Scientist: A lone tryptophan sits among the charged and hydrophobic side chains of this helical site. The target is a co-chaperone DjlA N-terminal domain-containing protein from Cytophagia: MDIEKREIYRSIAELAYVIAIADKGLSAEERFAFTKIAEEELDFESWAAQSRFELLDEVIQPSIEKAYKDALHDLKKHKDHFTPEMKETAIRVMHKVAKACSGFSPKEATIIDRFKKDLETL

The starting design is a 74-residue minibinder: GISPEFFQKFDSLADELAEIVANAKDKDEADRAIYAGDDIFEALLLTDPSLTSGDQAQLRRVAFEKLKVVFAQF

Co-folded model of the target and the binder:
Amino acid sequence: MDIEKREIYRSIAELAYVIAIADKGLSAEERFAFTKIAEEELDFESWAAQSRFELLDEVIQPSIEKAYKDALHDLKKHKDHFTPEMKETAIRVMHKVAKACSGFSPKEATIIDRFKKDLETL
Amino acid sequence: GISPEFFQKFDSLADELAEIVANAKDKDEADRAIYAGDDIFEALLLTDPSLTSGDQAQLRRVAFEKLKVVFAQF
């Protein structure tokens, strides 16, 4: 079990959380959607991502900006293990979450574009 | 399954963290304590290779319920 992989998965969950709350907050349907997306995209190791999403949703409830910056900081910390494949997976997860949240909004699109740009300088 | 000895160890750690969070001076201090405690929970869970991922999820949910209660004051 790779601790670095788990930390990267947790950061992907933080980005998914940012997308999920971008417009109007998090519904039960969106929580369930993230569970399915994580199982599909992050394989059987997705439990770390699901756990972090629950921590953010149920306990911490950070602002969009704080959650985004924390996720980027942690990805930078583990950049040697953050492969091109994992970067593509992070983007796919964000898109799938955005699609599940009552259509794909301009706010969510802006956050994903920001992330793609920030990935260029990791 | 979860051995009674391991459950007691984990539950005690979660209670200790909840007390730290409850006594935090502000939301930032409480926030940092929760993130630090979450890392410690993962480290503890990794010490018992007999735990299934379902067992680990169950233990983390126990901790989250305690933390949710005390963090609500901020």

Colleague: The structures and binding changes here all come from computation, with nothing measured at the bench.

Scientist: What does L46A, in the binder's second helix, do?

Colleague: Predicted binding is about the same, so the start remains the current lead. Leu46 only grazes the target's Arg6 and alanine has no steady partner, suggesting there is little to lose.

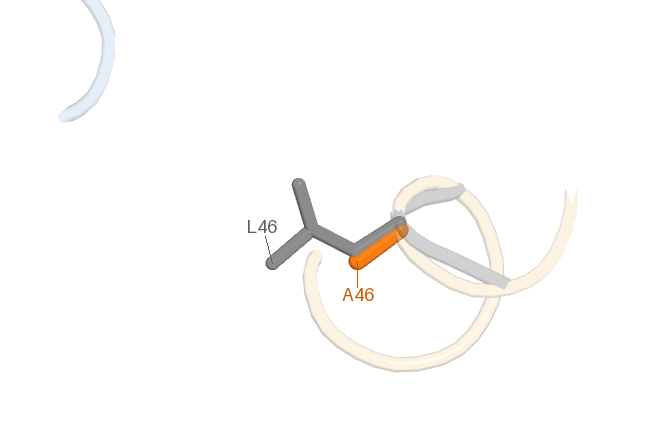
L46A, with the old binder overlaid on the new pose, old side chain gray and new orange; target residues, otherwise blue, are too distant to draw. Only one of the repeated predictions is pictured each time, with dashes for its possible hydrogen bonds; the text follows the consensus of the predictions, so the two can differ.

Scientist: And D31V, in the same helix?

Colleague: It outperforms the start in silico and becomes the current lead. Asp31's salt bridge to target Lys66 gives way to a valine resting against target Ile60, while binder Arg61 gains a salt bridge to target Glu58. A small hydrophobic group seems to suit this spot.

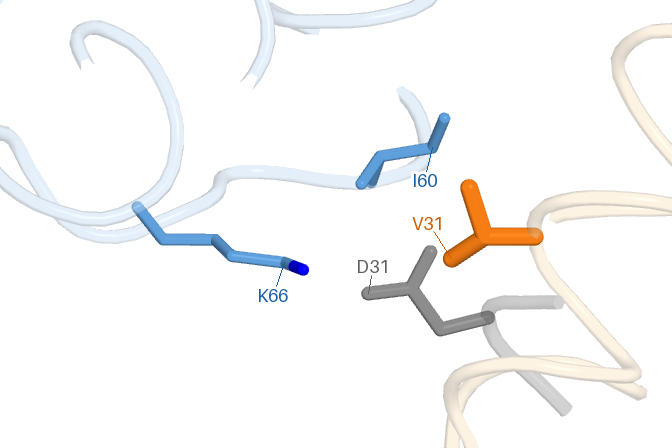
D31V, with target Ile60 and Lys66.

Scientist: What about V31Y?

Colleague: Predicted binding is weaker, so Val31 stays. Tyrosine keeps the contact with target Ile60 and also reaches Lys66, but its bulky ring may fit less comfortably.

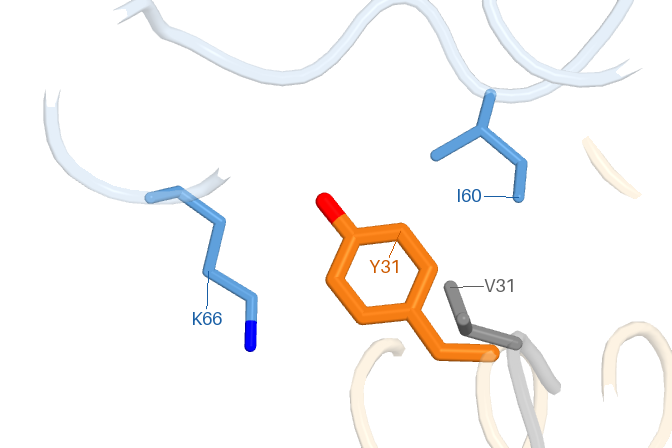
V31Y beside target Ile60 and Lys66.

Scientist: How does I34V fare, one turn along?

Colleague: The calculation has no real preference, and Ile34 stays. In the current lead, isoleucine leans on target Leu55. Valine touches Leu55, Val59 and Ile60, apparently doing the same hydrophobic job with one carbon fewer.

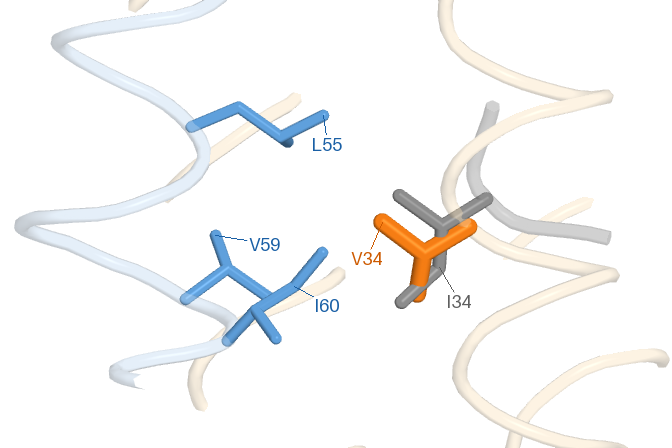
I34V, with target Leu55, Val59 and Ile60.

Scientist: And I34Y?

Colleague: This mutant underperforms the current lead in silico. Tyrosine meets target Ser51 as well as Leu55, and the binder shifts. Its Phe10 gains target Trp47, but its Tyr35 leaves target Ile60 and its Asp38 leaves target Leu55.

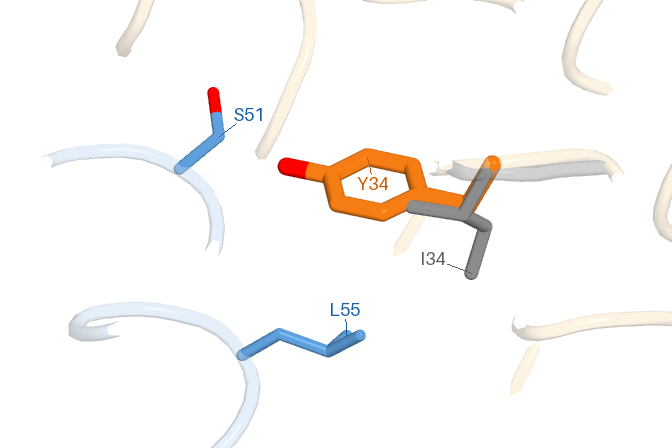
I34Y near target Ser51 and Leu55, with the old binder overlaid on the new pose.

Scientist: What happens with I34E?

Colleague: Predicted binding is far weaker. The mutant has no reliable placement on the target, so its contacts cannot be read. Putting a charge where isoleucine meets target Leu55 is plausibly costly.

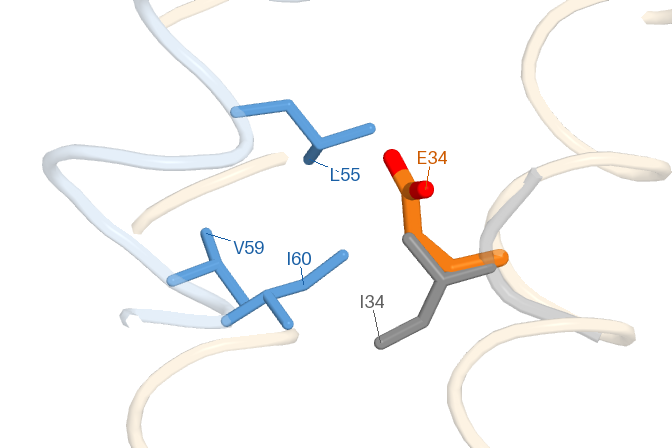
I34E overlaid on the earlier pose, with target Leu55, Val59 and Ile60.

Scientist: How about I34F?

Colleague: It roughly ties the current lead in silico and is not kept. Phenylalanine touches target Ser51 and Leu55, with the same contact changes elsewhere as tyrosine. That points to tyrosine's hydroxyl as its liability, more than ring size or the shifted pose.

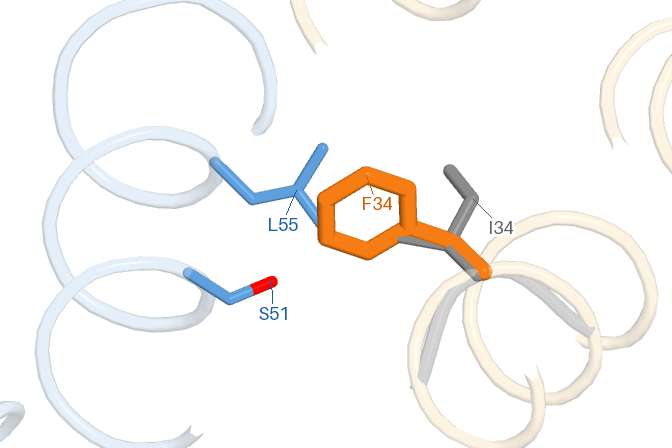
I34F near target Ser51 and Leu55, with the old binder overlaid on the new pose.

Scientist: What does L67K do in the third helix?

Colleague: The calculation disfavors it, so Leu67 stays. Leucine only brushes target Val59, and lysine brushes Leu55 and Val59. A charge may be unwelcome beside those hydrophobic residues. The cost could also be indirect, since binder Glu42 loses its salt bridge to target Arg10, among other changes.

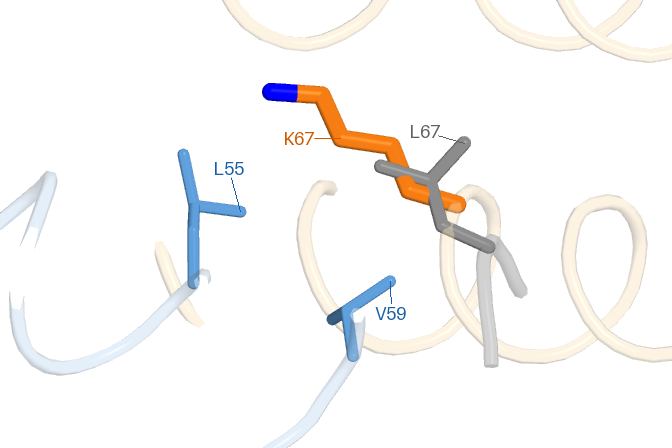
L67K, with target Leu55 and Val59.

Scientist: Back in the second helix, what about I34D?

Colleague: Predicted binding is weaker. Aspartate scarcely reaches target Leu55, the pose shifts, and binder Tyr35 loses target Ile60. A short, charged side chain seems a poor substitute for isoleucine's hydrophobic surface.

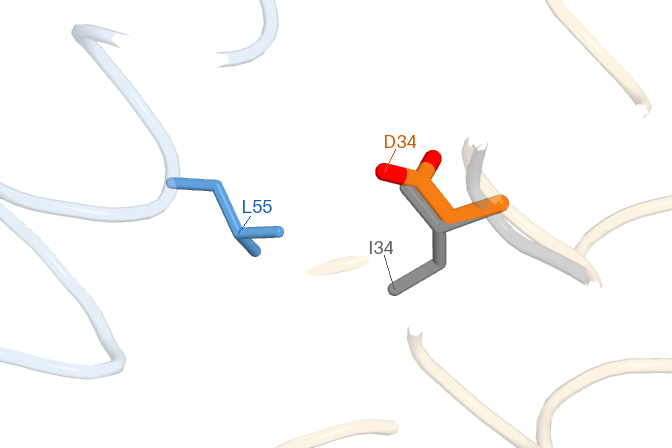
I34D near target Leu55, with the old binder overlaid on the new pose.

Scientist: And D28S, earlier in that helix?

Colleague: Predicted binding hardly changes, and Asp28 stays. Serine gives up the salt bridge to target Lys66 and finds no lasting replacement, so that ion pair probably contributes little.

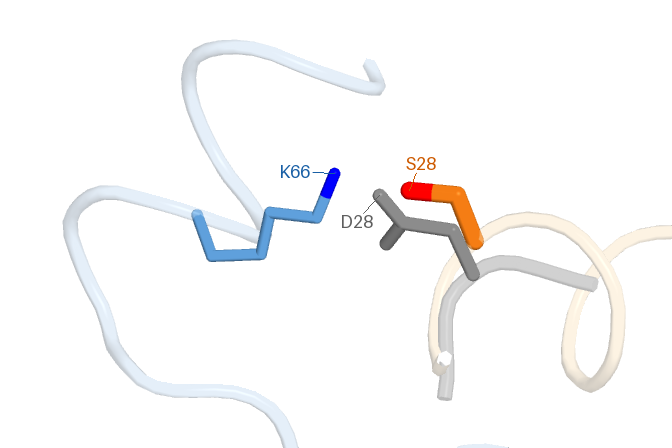
D28S, with target Lys66.

Scientist: How does I34K compare?

Colleague: It underperforms in silico. Lysine still lies against target Leu55 and adds a hydrogen bond to Ser51, but the binder shifts, separating its Tyr35 from target Ile60 and breaking its Glu42 bridge to target Arg10. Neither charge seems to suit position 34.

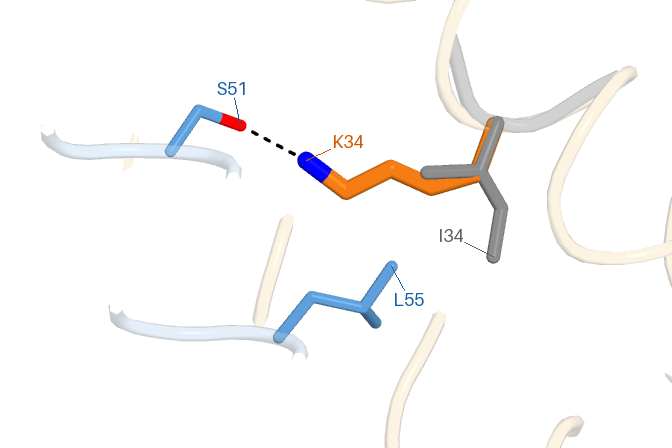
I34K near target Ser51 and Leu55, with the old binder overlaid on the new pose.

Scientist: What about R60L, in the third helix?

Colleague: The calculation puts it about level, so Arg60 stays. Arginine's hydrogen bond to target Ser51 is traded for a leucine contact with target Trp47, and binder Asp38 gains a salt bridge to target Arg10. The gains and losses may cancel.

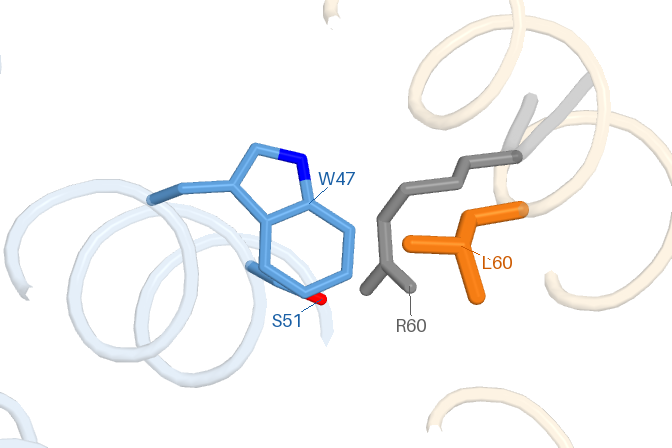
R60L, with target Trp47 and Ser51.

Scientist: And I34N?

Colleague: It is disfavored by the calculation, leaving Ile34 in place. Asparagine makes only glancing contact with target Ser51 and Leu55, and the pose shifts. Since it is neutral, polarity alone appears to be enough to hurt here.

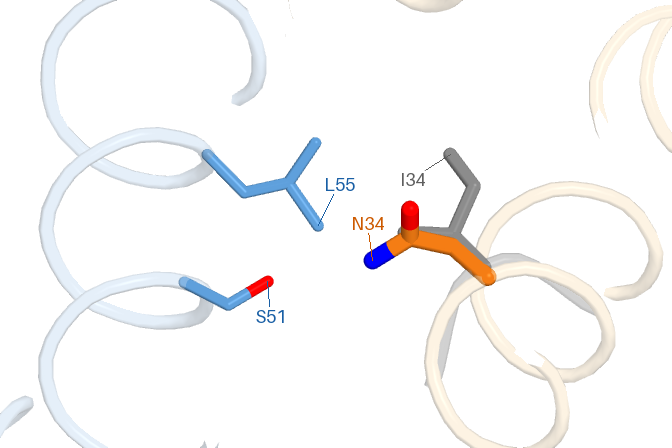
I34N near target Ser51 and Leu55, with the old binder overlaid on the new pose.

Scientist: What does D39R do in the second helix?

Colleague: Predicted binding is stronger, and this mutant becomes the current lead. Asp39 pairs with target Arg10 but sits near the negative Glu7. Arginine instead lies along Glu7 and forms a salt bridge with it, while binder Leu46 gains target Trp47. Those gains seem to outweigh placing a positive charge near target Arg10 and Arg52.

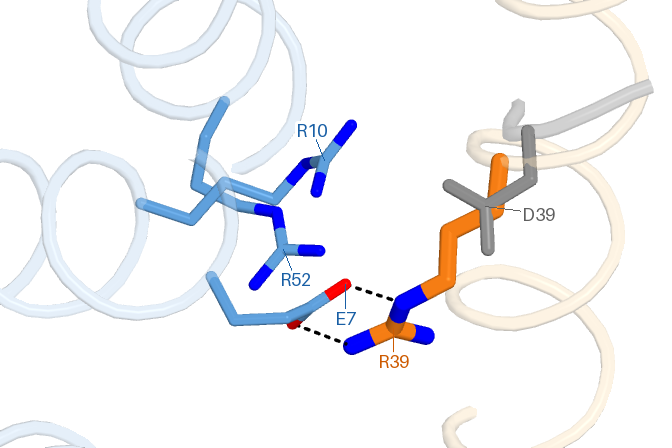
D39R, with target Glu7, Arg10 and Arg52.

Scientist: And E42N, a turn further on?

Colleague: It underperforms in silico, so Glu42 stays. Glutamate bridges to target Arg6 and Arg10 and touches Trp47. The shorter, neutral asparagine holds no steady contact and the binder sits differently, suggesting that the acid helps anchor it.

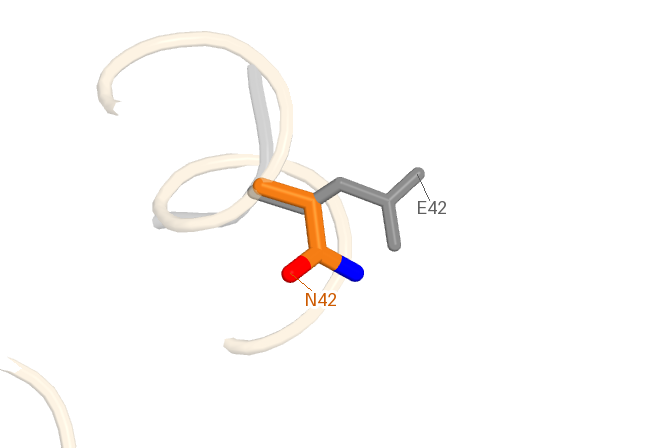
E42N, with the old binder overlaid on the new pose and no target residue near enough to draw.

Scientist: How does Y35I fare in that helix?

Colleague: Predicted binding is essentially unchanged, and Tyr35 stays. Tyrosine hydrogen-bonds to target Glu14 and touches Arg52, Leu55, Leu56 and Ile60, whereas isoleucine keeps only Ile60. The contacts don't explain why losing so much costs so little.

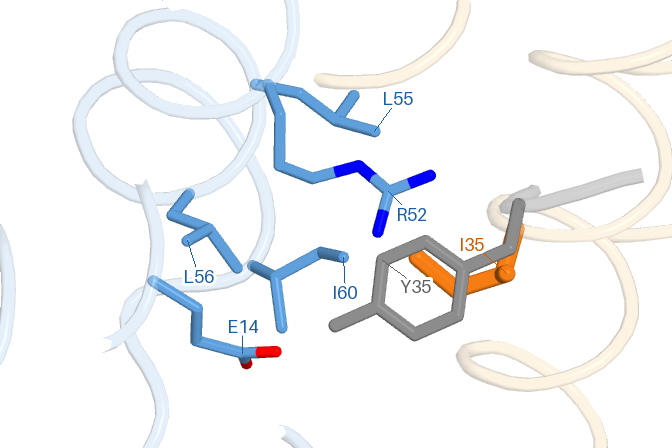
Y35I, with target Glu14, Arg52, Leu55, Leu56 and Ile60.

Scientist: What about F64V, in the third helix?

Colleague: The calculation favors it by a large margin, making it the current lead. Phenylalanine lies across target Glu54, Leu55 and Val59, while valine touches Glu58. Elsewhere, binder Phe10 reaches target Trp47, and binder Asp38 gains a salt bridge to target Arg10 and a hydrogen bond to Trp47. Removing the ring may let the whole binder settle into a better fit.

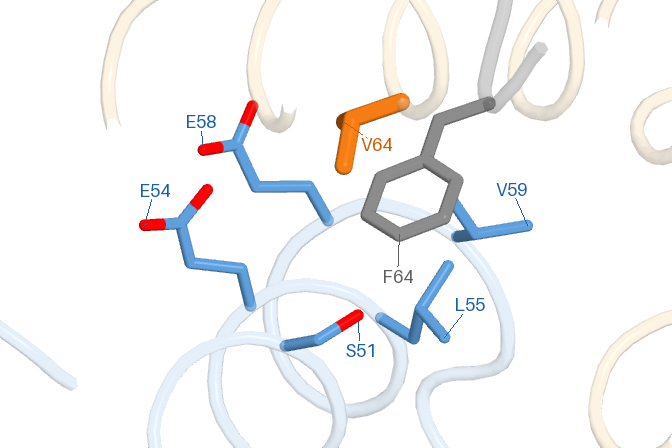
F64V, with target Ser51, Glu54, Leu55, Glu58 and Val59.

Scientist: And D38M, in the second helix?

Colleague: Predicted binding is weaker, so Asp38 stays. Methionine preserves the contact with target Leu55 but gives up the salt bridge to Arg10 and the hydrogen bonds to Trp47 and Ser51. Binder Phe10 and Phe41 also lose that tryptophan. Hydrophobic contact apparently cannot replace this polar network.

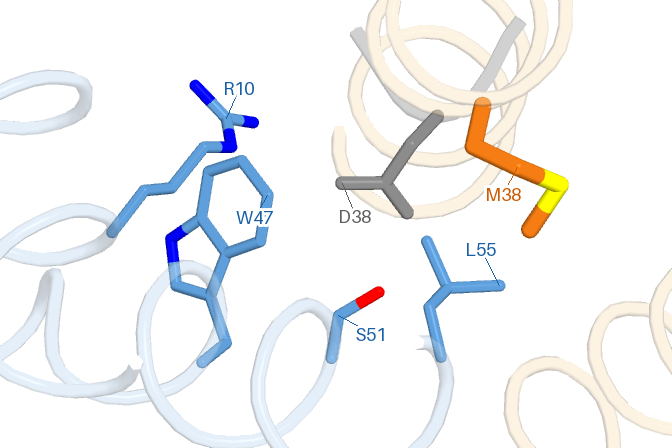
D38M, with target Arg10, Trp47, Ser51 and Leu55.

Scientist: What happens with V64Y?

Colleague: It underperforms heavily in silico, and Val64 stays. Tyrosine trades valine's contact with target Glu58 for Glu54, Leu55 and Val59, plus a hydrogen bond to Ser51. The contacts that binder Phe10 and Asp38 gain with valine disappear, supporting the idea that a large ring here hinders the fit elsewhere.

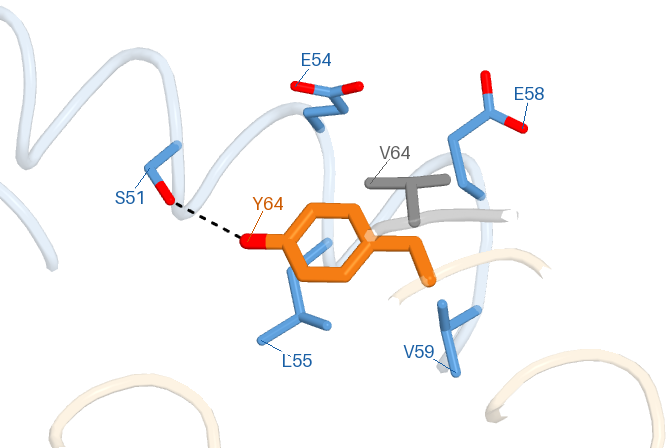
V64Y, with target Ser51, Glu54, Leu55, Glu58 and Val59.

Scientist: Which design comes out best overall?

Colleague: The one carrying the mutations D31V, D39R and F64V. Its interface is confidently modelled, and its predicted binding is far stronger than the start's. Its sequence is: GISPEFFQKFDSLADELAEIVANAKDKDEAVRAIYAGDRIFEALLLTDPSLTSGDQAQLRRVAVEKLKVVFAQF

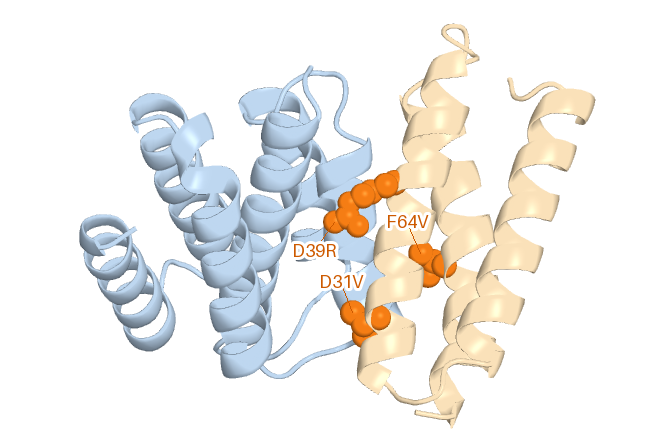
The final complex, with the target pale blue, the binder pale orange and side chains that differ from the start as orange spheres.

Scientist: So what does this target want from a binder?

Colleague: The predictions favor hydrophobic side chains against the target's Leu55 and Ile60: a compact valine at binder position 31, and isoleucine, valine or phenylalanine at 34. They favor acids at binder positions 38 and 42, which between them engage target Arg6, Arg10, Trp47 and Ser51, and arginine at 39 opposite target Glu7. They strongly prefer valine to an aromatic ring at binder position 64. In the resulting model, binder Phe10, Phe41 and Leu45 gather around target Trp47.

Binder positions 28, 35, 46 and 60 tolerate the substitutions tried. The calculations argue against polar or charged groups at 34, tyrosine at 31, lysine at 67, large rings at 64, and giving up the acids at 38 and 42.